User: The target is a LexA repressor DNA-binding domain-containing protein from a Thorarchaeota archaeon, possibly just one domain of it. The binder is an antibody Fv.

Target: MSEDLTELQRKIIALIIRENRRPSAITSTLRRCNKKVDQNGVMVALLDLEKRGLAERSTTKAWIAKGRAADYIDVE

Starting design: VH: EVKLVESGGGLVQPGGSLKLSCATSGFTFSKNRMYWVRQNSEKRLEWVAFISDDGDKTFYADIVKGRFTISRDNAKNTLYLQMSRLKSEDTAMYYCTRSDYDVNVDNVIVTPKEDWGQGTLVTVSA VL: DIQMTQTTSSLSASLGDRVTISCRASQDIDGYVNWYQQKPDGTVKLLIFYANFLGSGVPSRFSGSGSGTDYSLTISNLEQEDIATYFCQQEDKNPYTFGGGTKLEIL

Structure prediction before any mutation:
């Protein structure tokens, strides 16, 4: 299994590393820069991140990063 | 083959207790979120309780909170529901369910997997 | 609690028909709706997850749609095996509530 994440997944982690967010809010934010992003694509990405242990759902269905997710975002 | 087999139901008087078990096989139990769902004689479905894959998070429907306890033993691949202070409105068929997914990020596809047991009947009657 | 309303409790249709079953939430649930099929023998199967994702082994003649408070399940080209009761369920907020069910009969 490749350990590489998609560009979308890396952007999602950057959004949810410090603050939980619902898929609709993630989608809205990312669409500001890329209109091809849609909520189904965001949900697919989130569910894959969950299976990898890099994200989890909160009790209100918002998503927060977990585990080694910080390893996948660049500090510049 | 995924199997979920509930047991421990029966006839009990109001105020009584029961412990339900759900023996599982055919999947990696420790990586699956688990639920209890019940269906009353009017065929209405009602979610009862949730437990995360590692058991760290549990949630309950308000109507059962404080009376029911969901737990799991990942070494035995078994889910439990301890029910106390039972009431007539708790009479129902109780189902154990598991939730999982197959995800294909390249094709943007999710294939949800959810399996239900056959149920175990709990009857609370004077 | 979020109420899930299926106003149609029973529906009759013919083989080959297209039917749509509706479900309304008492508040916005942001696509967190599942659809379940319960056969007459009591077996339950997940059909649709998160408004429109098909469950494992579910034929493509089933589809889900909707947003906000209004959701629907569409069954195209009805077959005899589709005789069942269909339930919607929200998973947005605890407790995760179900609709009252819509029983489908085939004439």
């Amino acid at each position: 299994m490749s350990e590489d994440l998609t560009e979308l997944q890396r952007k999602i982690i950057a959004l949810i590393i410090r603050e939980n967010r619902r898929p609709s809010a993630i989608t809205s934010t990312l669409r500001r820069c890329n209109k091809k992003v849609d909520q189904n694509g965001v949900m697919v990405a989130l569910l894959d991140l969950e299976k990898r242990g890099l994200a989890e759902r909160s009790t209100t269905k918002a998503w927060i990063a977990k585990g080694r997710a910080a390893d996948y975002i660049d500090v510049e | 083959e995924v199997k979920l087999v509930e047991s421990g139901g029966g006839l009990v008087q109001p105020g009584g207790s029961l412990k339900l078990s759900c023996a599982t096989s055919g999947f990696t139990f420790s990586k699956n979120r688990m639920y209890w769902v019940r269906q009353n004689s009017e065929k209405r479905l009602e979610w009862v309780a949730f437990i995360s894959d590692d058991g760290d998070k549990t949630f309950y429907a308000d109507i059962v909170k404080g009376r029911f306890t969901i737990s799991r033993d990942n070494a035995k691949n078994t889910l439990y529901l301890q029910m106390s202070r039972l009431k007539s409105e708790d009479t129902a068929m109780y189902y154990c369910t598991r939730s999982d997914y197959d995800v294909n990020v390249d094709n943007v596809i999710v294939t949800p997997k959810e399996d239900w047991g056959q149920g175990t009947l709990v009857t609370v009657s004077a | 609690d979020i109420q899930m309303t299926q106003t149609t409790s029973s529906l009759s249709a013919s083989l080959g028909d297209r039917v749509t079953i509706s479900c309304r939430a008492s508040q916005d649930i942001d696509g967190y709706v599942n659809w379940y099929q319960q056969k007459p023998d009591g077996t339950v199967k997940l059909l649709i997850f998160y408004a429109n994702f098909l469950g494992s082994g579910v034929p493509s003649r089933f589809s889900g749609s909707g947003s906000g408070t209004d959701y629907s399940l569409t069954i195209s080209n009805l077959e005899q095996e589709d005789i069942a009761t269909y339930f919607c369920q929200q998973e947005d907020k605890n407790p995760y509530t179900f609709g009252g069910g819509t029983k489908l009969e085939i004439l």

Where is the site?

Model: It centres on a helix bearing hydrophobic M43, V44 and L47, bordered by charged R22, D48, K51, E56 and R57. Binder residues are labelled heavy or light and numbered sequentially along each chain; the rest are the target's. All structures and outcomes here are model predictions, not measurements.

User: How does light Y32W+F53Y+D92E+Y96F compare with the starting design?

Model: It is predicted to bind far worse, with no reliable placement. Originally, light Y32 rests against P23, M43 and K61, light F53 covers N40 and V44, and light D92 pairs with R22. Even conservative substitutions may overcrowd these spots.

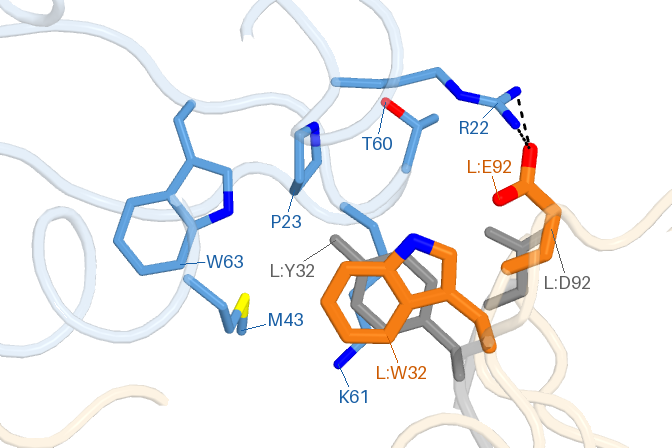
Light Y32W+D92E near R22, P23 and K61, with old side chains gray, new ones orange and target residues blue. Throughout, dashed lines are the polar contacts of just the one model drawn; the text goes by what most predictions agree on, which may be fewer bonds.

User: Does heavy K57R with light F53L damage binding?

Model: It does; predicted binding suffers. Arginine keeps the charge but not heavy K57's salt bridge to E56, while leucine only grazes N40 and leaves V44. Either loss could matter.

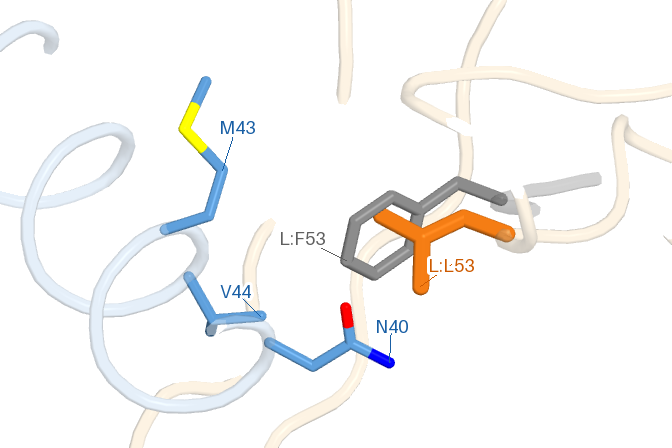
Light F53L beside N40 and V44.

User: Is heavy V108N+I109T+P112L with light N94Y a weaker or stronger partner?

Model: Stronger, the model suggests, so it becomes the working design. Heavy N108 gives up valine's packing against N40 and V44, heavy T109 still skims V44, and heavy L112 makes no steady contact. Light Y94 newly leans against K61, and heavy V105 reaches T6, which may outweigh the losses.

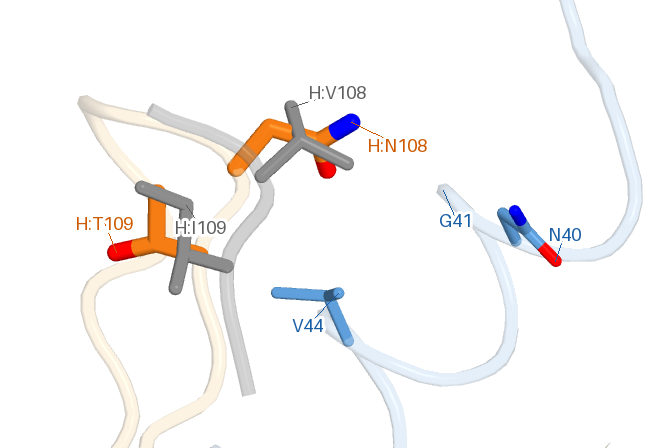
Heavy V108N+I109T near N40, G41 and V44.

User: What does heavy V103Y with light Y50M do to affinity?

Model: Predicted affinity drops sharply. Methionine loses light Y50's hydrogen bond to Q39 and its contact with M43. Heavy Y103 adds L47 to valine's contacts, but the binder shifts and heavy D100's salt bridge to K51 breaks, perhaps to accommodate the ring.

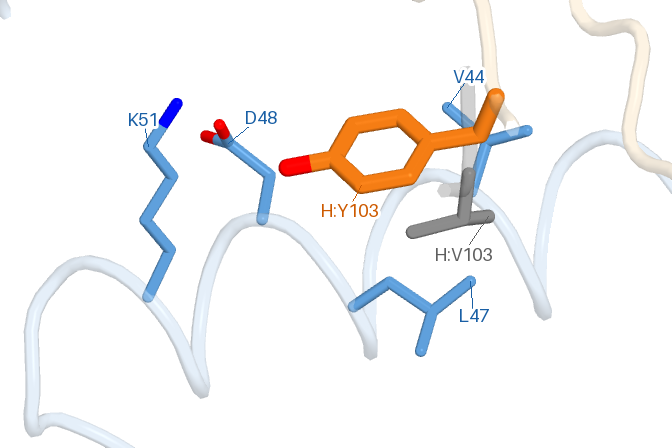
Heavy V103Y near V44, L47 and D48, with the old binder laid onto the new pose.

User: How does heavy K57H with light D92Q compare?

Model: It binds worse than the working design in the model. The salt bridges to E56 and R22 both vanish, and light Q92 bonds to T60's backbone instead. Largely neutral replacements seem ill suited to these charged partners.

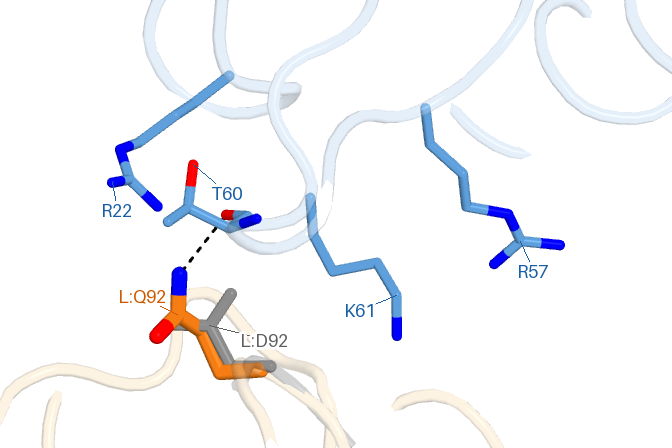
Light D92Q near R22, R57 and T60.

User: Does light D30I+Y32R hurt binding?

Model: Badly, by prediction; no dependable pose emerges. Light D30 pairs with R22 and hydrogen-bonds to S24 and Q39, which isoleucine's side chain cannot do. Arginine replaces a ring nestled among P23, M43 and R57, and may be repelled by nearby positive charges.

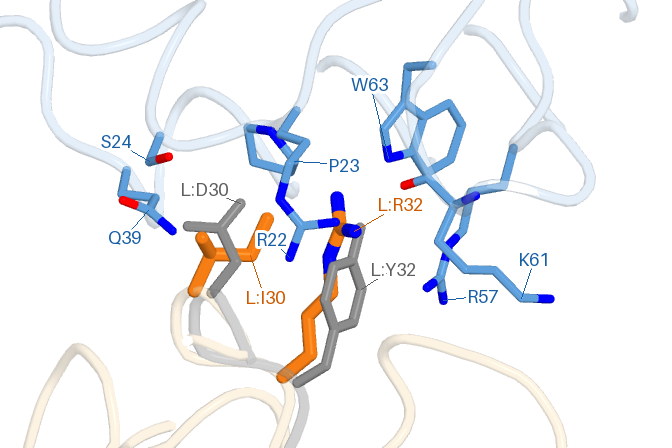
Light D30I+Y32R near R22, S24 and R57, with the variant laid onto the earlier pose.

User: Is heavy K57A with light Y32F weaker or stronger?

Model: Weaker, the prediction suggests. Alanine cannot pair with E56. Phenylalanine keeps P23 and picks up K61, but loses M43, R57 and the tyrosine's hydrogen bond to W63.

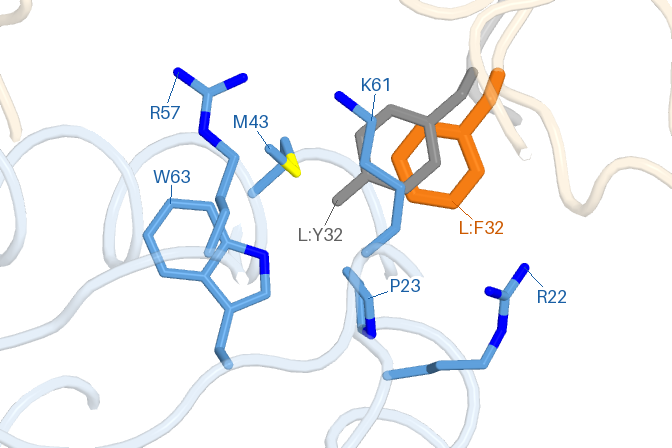
Light Y32F near P23, M43 and W63.

User: How does light D30E+Y32W+F49Y+F53Y affect affinity?

Model: Computed affinity falls steeply, and the placement is uncertain. Each side chain grows, including light F49 against L47 and light D30 in its polar network. The fit may be too close for that, though no single mutation can be blamed.

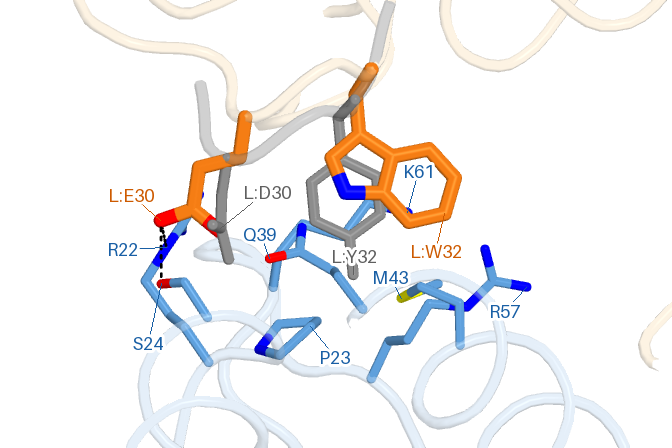
Light D30E+Y32W near R22, P23 and S24.

User: How does heavy V103K+N104M compare?

Model: It is expected to bind far worse. Lysine gains a salt bridge to D48, but leaves V44 and approaches the like-charged R52; methionine loses asparagine's faint V44 contact. Heavy D100 and Y101 also lose polar contacts, so the new bridge seems a poor trade.

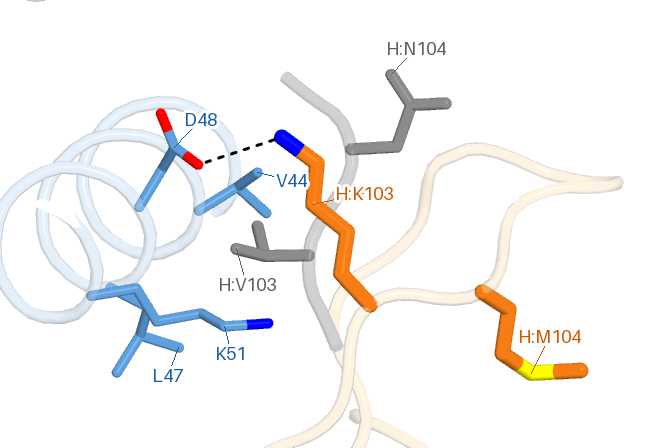
Heavy V103K+N104M near V44 and D48.

User: Does light Y32F+N52R damage binding?

Model: Yes, modelled binding suffers. Light R52 touches N40 without asparagine's hydrogen bond, and light F32 retains only P23. Both variants with this phenylalanine lose the W63 bond, suggesting that the hydroxyl helps seat the ring.

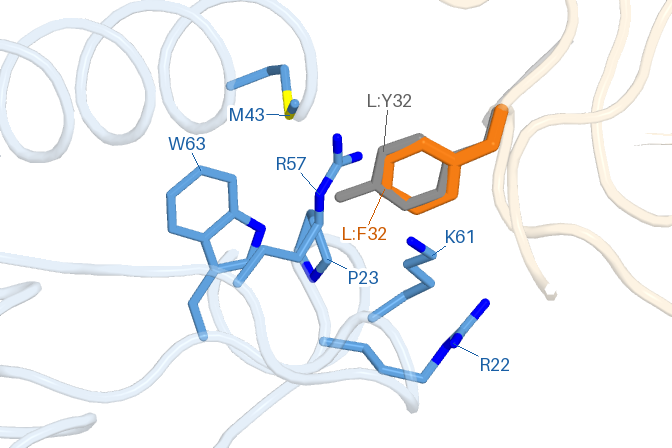
Light Y32F near P23, R57 and W63.

User: Is heavy V103Y with light F49W weaker or stronger?

Model: Weaker, as predicted here. Both larger rings keep their predecessors' partners, V44 and D48 for heavy Y103 and L47 for light W49. However, heavy Y101 loses its hydrogen bonds to E50 and L47's backbone, possibly through crowding.

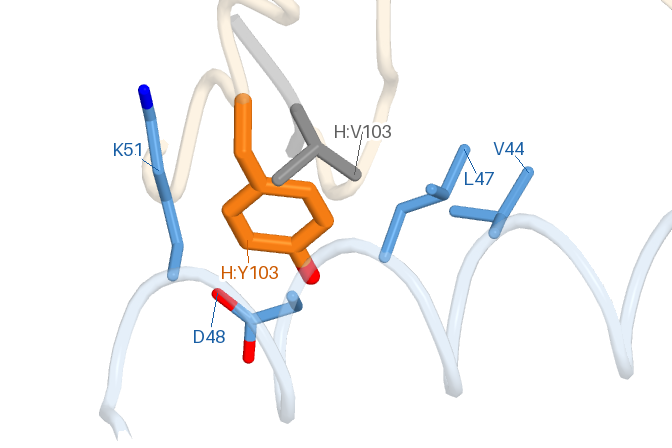
Heavy V103Y near V44, L47 and D48.

User: What is the effect of light F53E+Y96N on affinity?

Model: A large predicted decrease, with no trustworthy pose. Light Y96 only brushes K61, whereas light F53 covers N40 and V44. Putting a charge against hydrophobic V44 is a plausible cause, though it is not isolated.

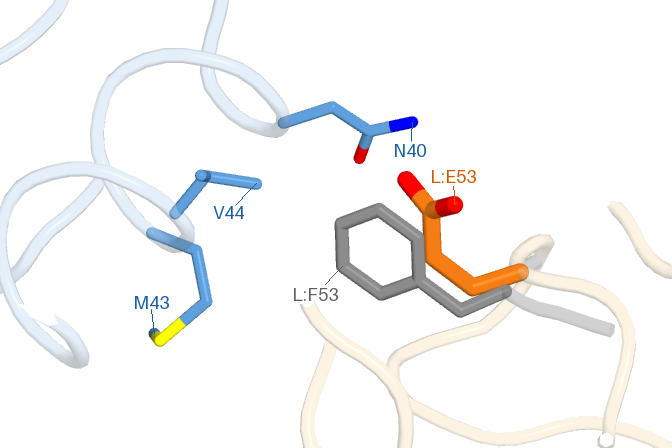
Light F53E near N40 and V44, with the variant laid onto the earlier pose.

User: How does heavy Y101N with light D92I compare?

Model: Far worse, in computed binding. Asparagine keeps the backbone bond to K51 but loses the tyrosine's packing against L47 and K51 and its bond to E50. Isoleucine touches R22 without a salt bridge, and light D30 loses its own, so both sides of the interface appear to loosen.

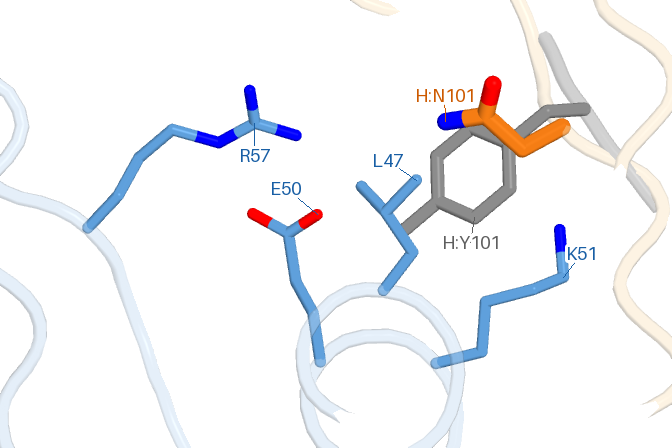
Heavy Y101N near L47, E50 and K51.

User: Does heavy V110A with light G31N hurt binding?

Model: No, predicted binding improves, and this becomes the working design. Alanine retreats from V44 and L47, light N31 grazes Q39, and light Y32 gains a hydrogen bond to R57 while light D30 loses a backbone bond to Q39. These contacts do not clearly explain the gain.

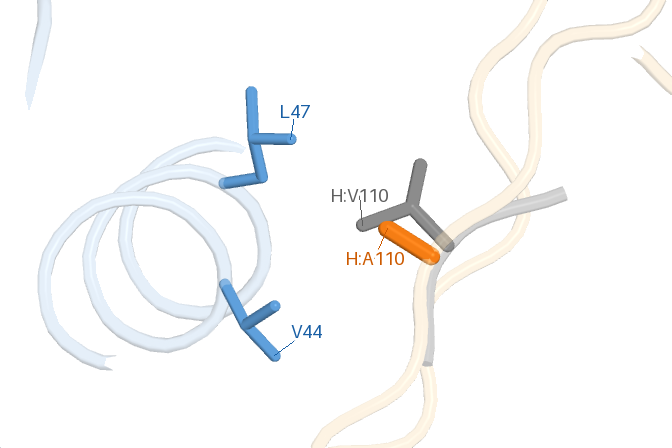
Heavy V110A beside V44 and L47.

User: Is heavy D100Y with light Y32R weaker or stronger?

Model: Much weaker, by the model, which cannot place it reliably. The mutations remove the acid pairing with K51 and the ring bonded to R57 and W63, probably undoing anchors on both chains.

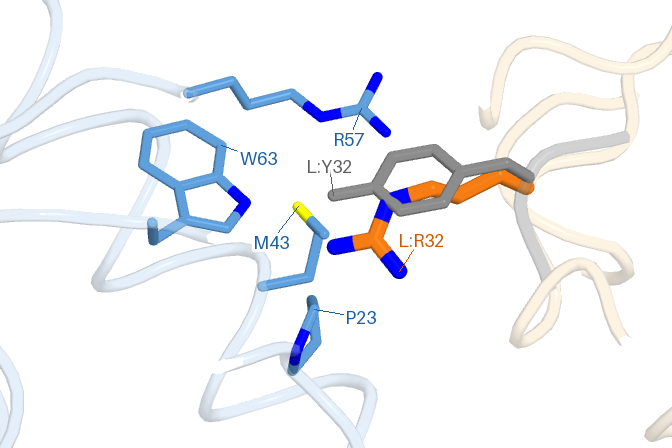
Light Y32R near P23, R57 and W63, with the variant laid onto the earlier pose.

User: What does heavy Y101H+V103W do to affinity?

Model: Predicted affinity decreases greatly. The binder shifts: histidine leaves L47 and K51, tryptophan trades V44 and D48 for M43, and both make backbone bonds to R57. The salt bridges to K51 and E56 disappear, again suggesting little room at heavy 103.

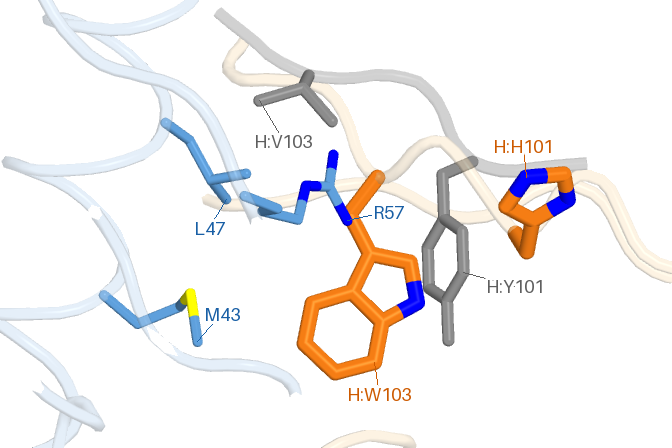
Heavy Y101H+V103W near M43, L47 and R57, with the old binder laid onto the new pose.

User: How does light E91S+K93D compare?

Model: It is predicted to bind better and is carried forward. Serine preserves the backbone bond to R57, while aspartate settles against K61, which lysine only skimmed. Replacing a positive charge beside K61 may ease repulsion.

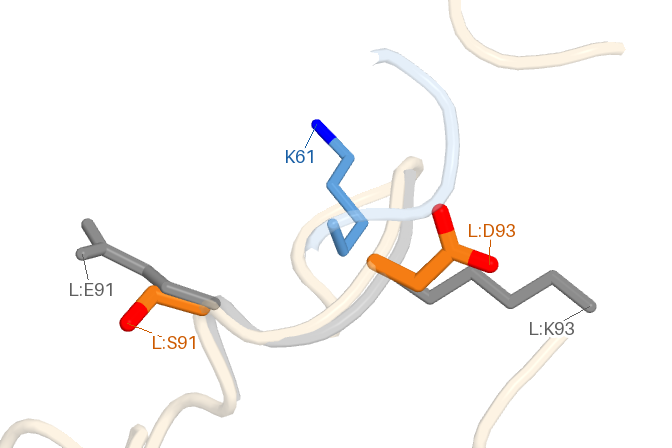
Light E91S+K93D near K61.

User: Which design is best overall?

Model: That last variant, predicted to bind far better than the start, with a confidently modelled interface. It carries heavy V108N+I109T+V110A+P112L and light G31N+E91S+K93D+N94Y.

Final design: VH: EVKLVESGGGLVQPGGSLKLSCATSGFTFSKNRMYWVRQNSEKRLEWVAFISDDGDKTFYADIVKGRFTISRDNAKNTLYLQMSRLKSEDTAMYYCTRSDYDVNVDNNTATLKEDWGQGTLVTVSA VL: DIQMTQTTSSLSASLGDRVTISCRASQDIDNYVNWYQQKPDGTVKLLIFYANFLGSGVPSRFSGSGSGTDYSLTISNLEQEDIATYFCQQSDDYPYTFGGGTKLEIL

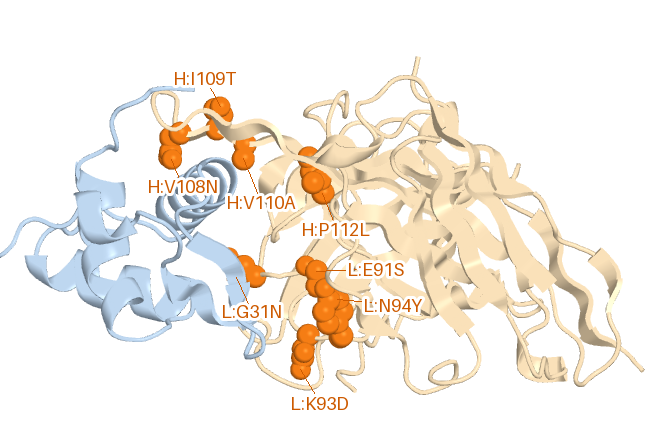
The final complex, with the target pale blue, the binder pale orange and side chains differing from the start as orange spheres.

User: What does this target want from a binder?

Model: The predictions favor acids facing its basic residues: light D30 at R22, light D92 at R22 and R57, light D93 beside K61, and heavy D100 at K51. Heavy R33 complements E50. Variants replacing heavy K57 fare worse, although its E56 bridge is absent from the final interface.

They also favor tyrosines that both pack and hydrogen-bond at heavy 101, light 32 and light 50, with phenylalanines at light 49 and 53 and compact valines at heavy 103 and 105 along the helix. Heavy 108 and 110 tolerate less hydrophobic side chains.

Since every variant combines mutations, individual preferences remain inferences. The predictions argue against bulk or charge at heavy 103, replacing light Y32, putting a charge against V44, and removing the acids that meet R22 and K51.